Side-chain replacements in a nanobody against an actinomycete secreted protein

The target is a secreted protein from Actinomycetes: MRIARALLAIGTAAVVTAGTASTAHAQAAGNPETPYVAQYGNSYVKGNLIWYNQSVQVGGQLRAASGCRDVVYTAYVNDTIKDRQVRSTCNGTVGHGFTLSAPVPGGATSVFVDLYENGTLRAWSICHRTGCSS

The starting nanobody, numbered sequentially and not by an antibody scheme: QVQLVESGGGLVQAGGSLRLSCAASRSISSIYSMGWYRQAPGKQRELVADITNDGSPYYADSVKGRFTIARDNAKNTAYLQMNSLKPEDTAVYYCNAILLGSSEPNLWGQGTQVTVSS

In silico complex, binder last:
């Protein structure tokens, strides 16, 4: 349910970053960037979120190991939805990029990444500027 | 190709009401969500309200308590009841539908103008 997942997102924002993440030094001092993954068997969506003041740039790769998969991205400011977008593929792997709008000062506080198979939620990632949890 | 058919916009005085509707042009087996975004001149598009297939509605803070969204799954139609309208509600309102398992999973209506005069 939307409400239950929103509450869980608050509790996981403090997860300690792994000290061996060598890609951390590759990003210049700029907008925060959050890697994400949602995995269901051999299917997945993964990528990065770049957090701007009133938007989030989404880069992702969606794999449907068989059949079709949908990924729904929902941008929140606290408990209020600001944008929702979907990407889909069948029997393969496709990259995507787009912008989630959050036109308020401070921008989105979280992005939910929900991976569906045939209308059923199978995996998710709940992301903040500081990290994601599943 | 599925289209969203929108109706119900127009000109109204502040304090008045309007009801928007949005229907899929043909039967669709799975609609995840239906809702409305709005865009005023010089502003970014913003989500006004949506409702997912489980009946859970969401509202922008600026419209909570004044707007009500509902959907009729049998007719693939959503309705937005807009009460106590303010000049700040003036915008083009776009219906949006998200479909799972579709070759076109993100559908947009053509937009309808809502103008609230003071």

All structures and effects on binding described here are computed, and none has been tested by experiment.

The first design makes the replacements Tyr32Trp in the nanobody's CDR1 and Tyr58Leu in CDR2, and the predicted effect is neutral. Tyr32 lies against the target's Arg84 and Tyr116, with a hydrogen bond to the latter. Tryptophan gives up that bond but also reaches Val72. Leu58 keeps the tyrosine's contact with target Ile81 and adds Arg2. Gains and losses may cancel, and the starting sequence remains the reference.

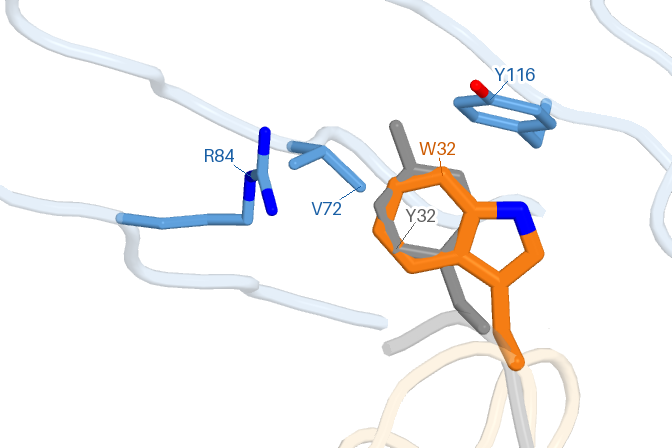
Tyr32Trp beside Val72, Arg84 and Tyr116, with the old side chain in gray, the new one in orange and target residues in blue. Each close-up shows one of several predicted models, with close polar atoms joined by dashes; only those that persist from model to model count as bonds in the text.

Ile98Trp and Asn106Leu, both in CDR3, are together expected to hurt. In the reference, Ile98 rests on the target's Arg84 and Val86, and Asn106 also meets Val86. The variant cannot be placed reliably, so there are no new contacts to interpret. Tryptophan may be too bulky here, but the two replacements cannot be separated.

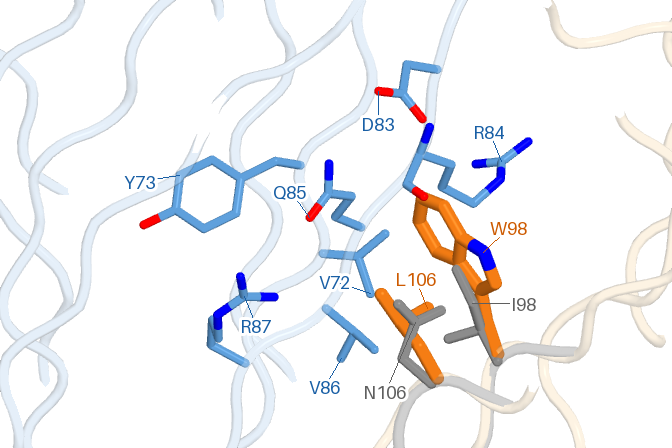
Ile98Trp and Asn106Leu laid onto the reference pose, near target residues Asp83 to Arg87.

With Tyr58Glu alone, the predicted effect is strongly positive. Glutamate retains the contact with target Ile81 and adds a salt bridge to Arg84, which already pairs with the nanobody's Asp50. A second carboxylate beside this arginine probably explains the gain, since neither tyrosine nor leucine can complement its charge. Asp50 also settles against Ile81, and framework Asp61 against target Thr80. This design becomes the reference.

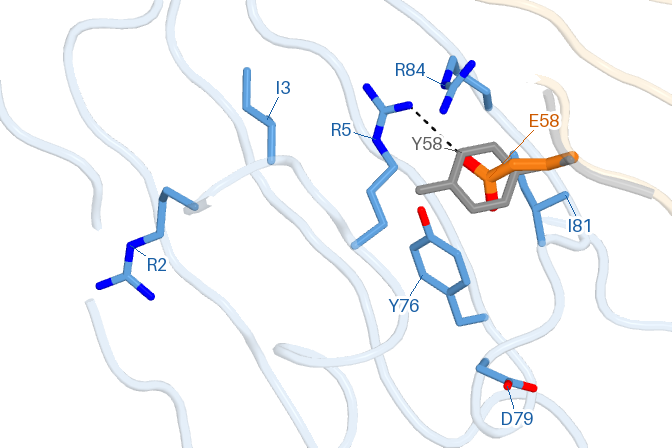
Tyr58Glu with target residues including Tyr76, Ile81 and Arg84.

Adding Tyr59Trp in CDR2 and Gly101Ala in CDR3 is expected to hurt. Either ring at 59 only grazes the target's Thr80, and alanine preserves the glycine's backbone hydrogen bond to target Asp70. The contacts do not explain the loss.

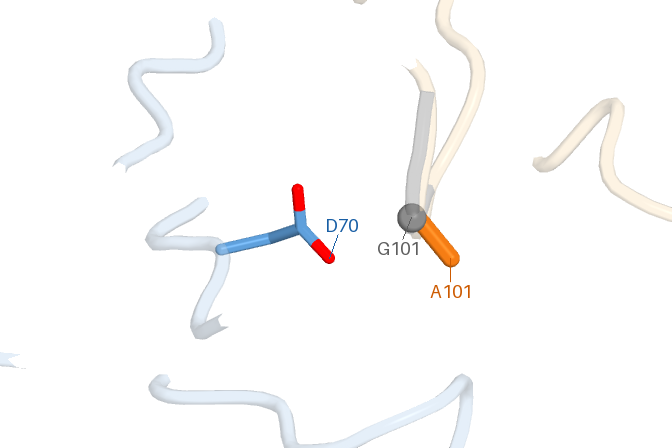
Gly101Ala beside target Asp70.

For Thr52Trp in CDR2 combined with Ile98Phe, the predicted effect is strongly negative. Thr52 sits at the fringe of target Arg84, while Ile98 lies against both Arg84 and Val86. With rings at both positions, modeling finds no dependable binding arrangement. Crowding around the arginine is plausible, though either replacement could be responsible.

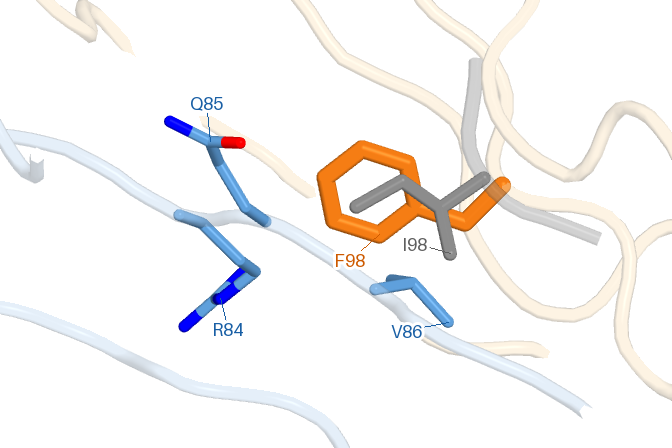
Ile98Phe with target Arg84, Gln85 and Val86.

The next design pairs Tyr32Phe with Glu58Trp and is expected to hurt considerably. Phe32 stays against target Arg84 but loses Tyr116 altogether. Trp58 spreads over the target's Met1, Thr80 and Ile81 at the cost of the Arg84 salt bridge. The nanobody's Asp50 also leaves Ile81, and Asp61 lets go of Thr80. Losing the charge is a likely contributor, although the pair does not isolate it.

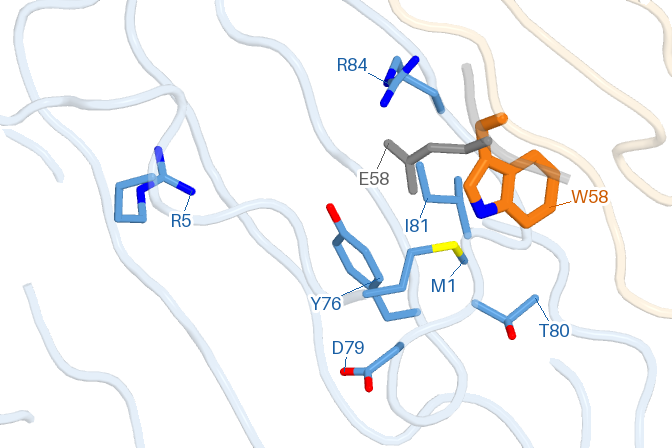
Glu58Trp with target residues including Met1, Thr80, Ile81 and Arg84.

Asn106His on its own has a negative predicted effect. Histidine keeps the asparagine's contact with target Val86 and extends to Gln85, but Leu100, earlier in CDR3, loses target Gly119. The larger side chain may shift the loop enough to outweigh the added contact.

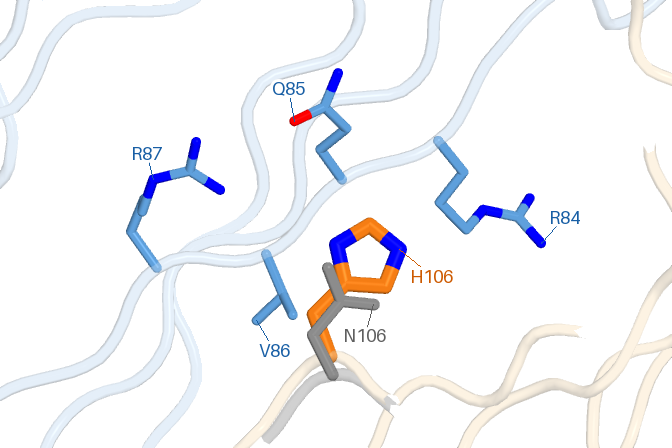
Asn106His alongside target Arg84, Gln85, Val86 and Arg87.

Glu58Gln together with Leu100Tyr is expected to hurt badly. Glutamine has nearly the shape of glutamate and still meets target Ile81, but without a charge it cannot form the salt bridge to Arg84. Tyr100 touches the same target residues as leucine: Asp70, Tyr116 and Gly119. Elsewhere, Tyr32 loses its hydrogen bond to Tyr116, Asp50 leaves Ile81, and Asn106 trades packing against Val86 for a hydrogen bond to its backbone. The result fits a need for charge at 58, though Tyr100 may share the blame.

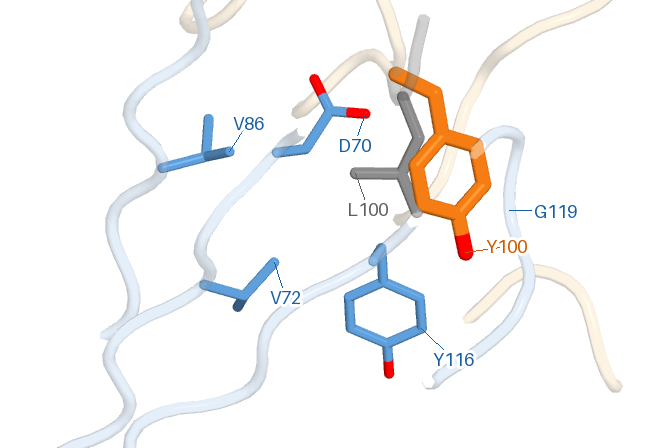
Leu100Tyr with target residues including Asp70, Tyr116 and Gly119.

The predicted effect of Tyr32Val is strongly negative. The tyrosine ring spans target Arg84 and Tyr116, whereas the valine variant yields no trustworthy model of the complex. A short, branched side chain probably cannot cover the surface that a flat ring does.

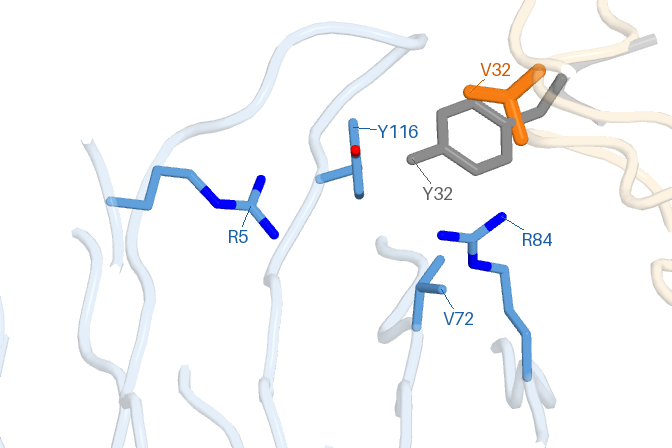
Tyr32Val near target Arg5, Val72, Arg84 and Tyr116.

Pro105Tyr, in CDR3, is expected to hurt. Proline sits against Val86 and Ser88 on a target strand, and tyrosine keeps Val86 but exchanges Ser88 for Arg87. The nanobody's Leu100 loses Gly119 and its Asn106 loses Val86. Because proline restricts the backbone, replacing it may alter how the whole loop lies.

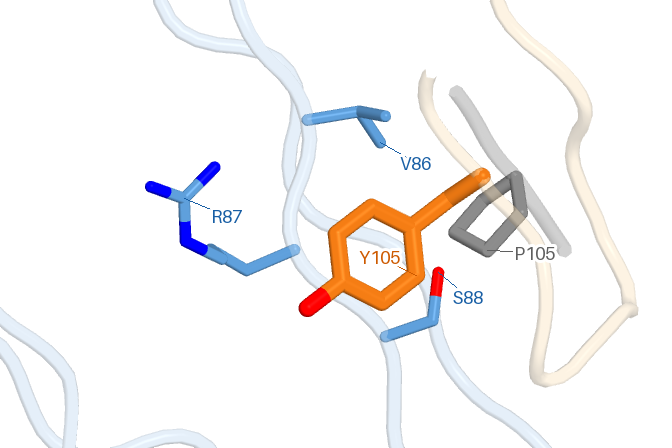
Pro105Tyr beside target Val86, Arg87 and Ser88.

For Pro105Phe, the predicted effect is also negative. Phenylalanine makes the same switch from target Ser88 to Arg87, and Leu100 again parts from Gly119. The tyrosine hydroxyl therefore seems not to be the problem, which points to the added bulk or the missing proline.

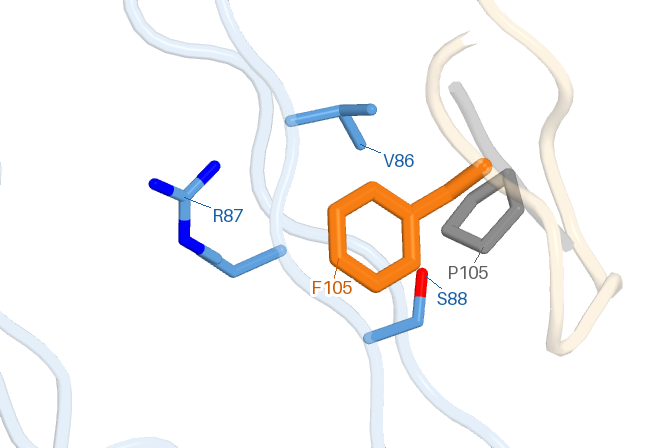
Pro105Phe beside target Val86, Arg87 and Ser88.

Combining Tyr32Phe with Asn106Ser is expected to help greatly. Phe32 lies against both Arg84 and Tyr116 of the target, without the tyrosine's hydrogen bond, and Ser106 only brushes Val86, where asparagine made fuller contact. These contacts do not explain the gain, and neither replacement can be credited alone. They do suggest that the hydroxyl at 32 is dispensable, and that the earlier loss with Phe32 owed much to Trp58. This design is the new reference, carrying Phe32, Glu58 and Ser106.

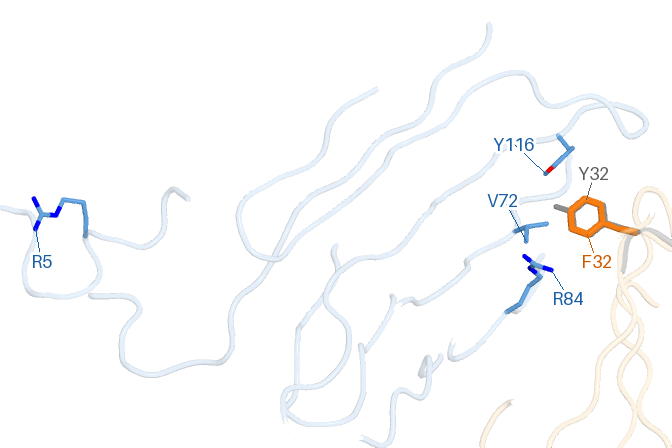
Tyr32Phe near target Arg5, Val72, Arg84 and Tyr116.

Asp50Asn, in CDR2, has a strongly negative predicted effect. Asparagine keeps the contact with target Ile81 but loses the salt bridge to Arg84, and Asp61 rests less closely against Thr80. Since the side chain hardly changes size, this is good evidence that the charge matters, even with Glu58 present.

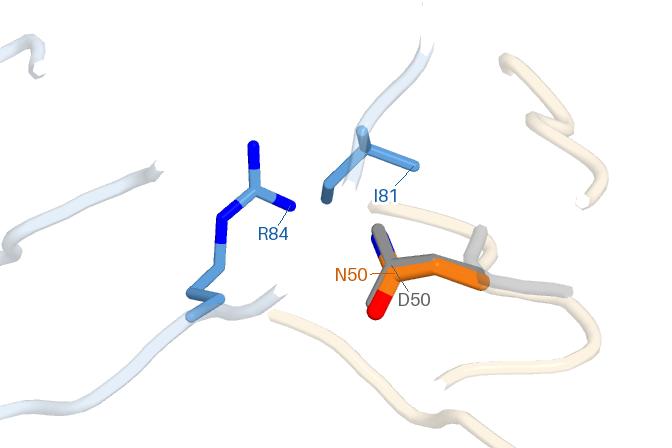
Asp50Asn with target Ile81 and Arg84.

Asp50Tyr is likewise expected to hurt substantially. The ring leans on target Arg84, but both the salt bridge and the Ile81 contact disappear. Framework Leu47 gains a contact with target Asp83, while Phe32 loses Arg84 and Ile98 loses Gln85. A ring seems a poor substitute for the carboxylate, and it may disturb its neighbors too.

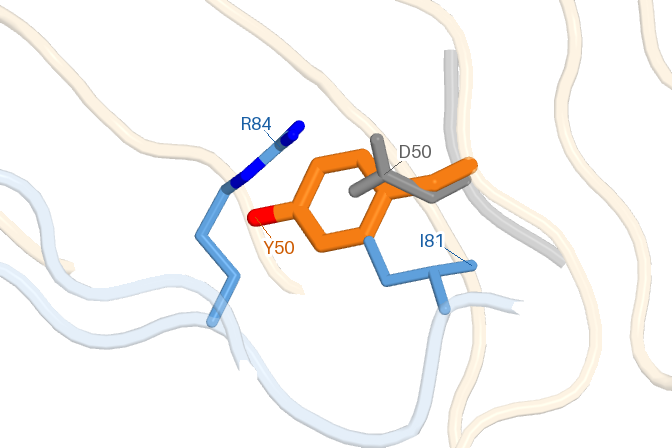
Asp50Tyr with target Ile81 and Arg84.

When Pro105Leu is paired with Ser106Ile, the predicted effect is negative by a wide margin. Leu105 adds target Arg87 to the proline's Val86 and Ser88, and Ile106 meets Val86 more fully than serine does. Glu58 also comes against target Tyr76, while Ile98 loses Gln85. The extra contacts evidently do not pay, perhaps because the loop needs its proline, a small residue at 106, or both.

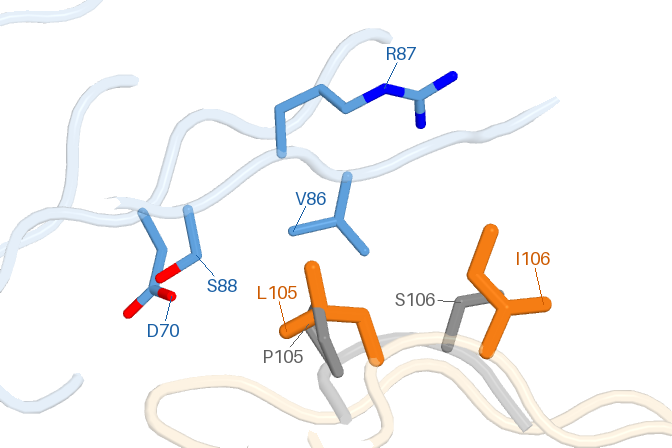
Pro105Leu and Ser106Ile near target Asp70, Val86, Arg87 and Ser88.

Asp50Glu is expected to hurt a great deal. Glutamate still forms a salt bridge with target Arg84, but it no longer touches Ile81, Glu58 loses its own bridge to the arginine, and Ile98 loses Gln85. Charge alone is therefore not enough. The shorter aspartate apparently lets both acids share Arg84, an arrangement that one extra methylene upsets.

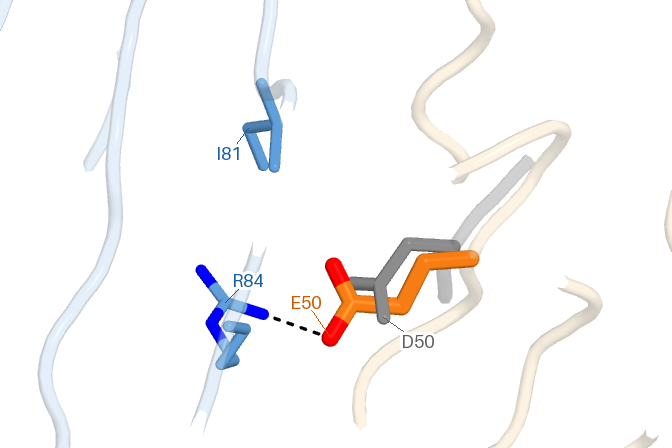
Asp50Glu with target Ile81 and Arg84.

The best design overall carries Tyr32Phe, Tyr58Glu and Asn106Ser. It is predicted to bind far better than the start, with a confidently modeled interface: QVQLVESGGGLVQAGGSLRLSCAASRSISSIFSMGWYRQAPGKQRELVADITNDGSPEYADSVKGRFTIARDNAKNTAYLQMNSLKPEDTAVYYCNAILLGSSEPSLWGQGTQVTVSS

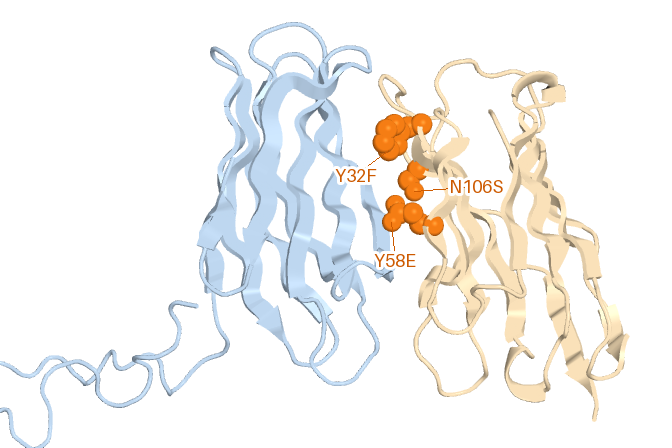
The final complex, with the target in pale blue, the nanobody in pale orange and the side chains that differ from the start as orange spheres.

The predictions favor a binder built around the target strand from Thr80 to Ser88, and above all around Arg84. That arginine is best met by two acids, aspartate at nanobody position 50 and glutamate at 58. Both also touch Ile81, and in the final model Glu58 forms a hydrogen bond with target Tyr76. Position 32 appears to need an aromatic ring across Arg84 and Tyr116, and phenylalanine suffices.

In CDR3, the favored residues are Ile98 against target Arg84, Gln85 and Val86, Leu100 against Asp70 and Tyr116, Gly101 with its backbone bonded to Asp70, Pro105 against Val86 and Ser88, and a small serine at 106. The preferences at 98, 100 and 101, and for serine itself, rest only on paired replacements. The framework, never varied here, also contributes: Tyr37 forms hydrogen bonds with target Asp83 and the Arg84 backbone, Gln44 with Gln54, and Asp61 with Thr80, while Leu47 covers Ile81 and Lys82.

The models argue against neutralizing either acid, lengthening Asp50, shrinking position 32 to valine, replacing Pro105 or adding bulk to CDR3. On this surface they favor well-placed charge and compact side chains over simply making more contact.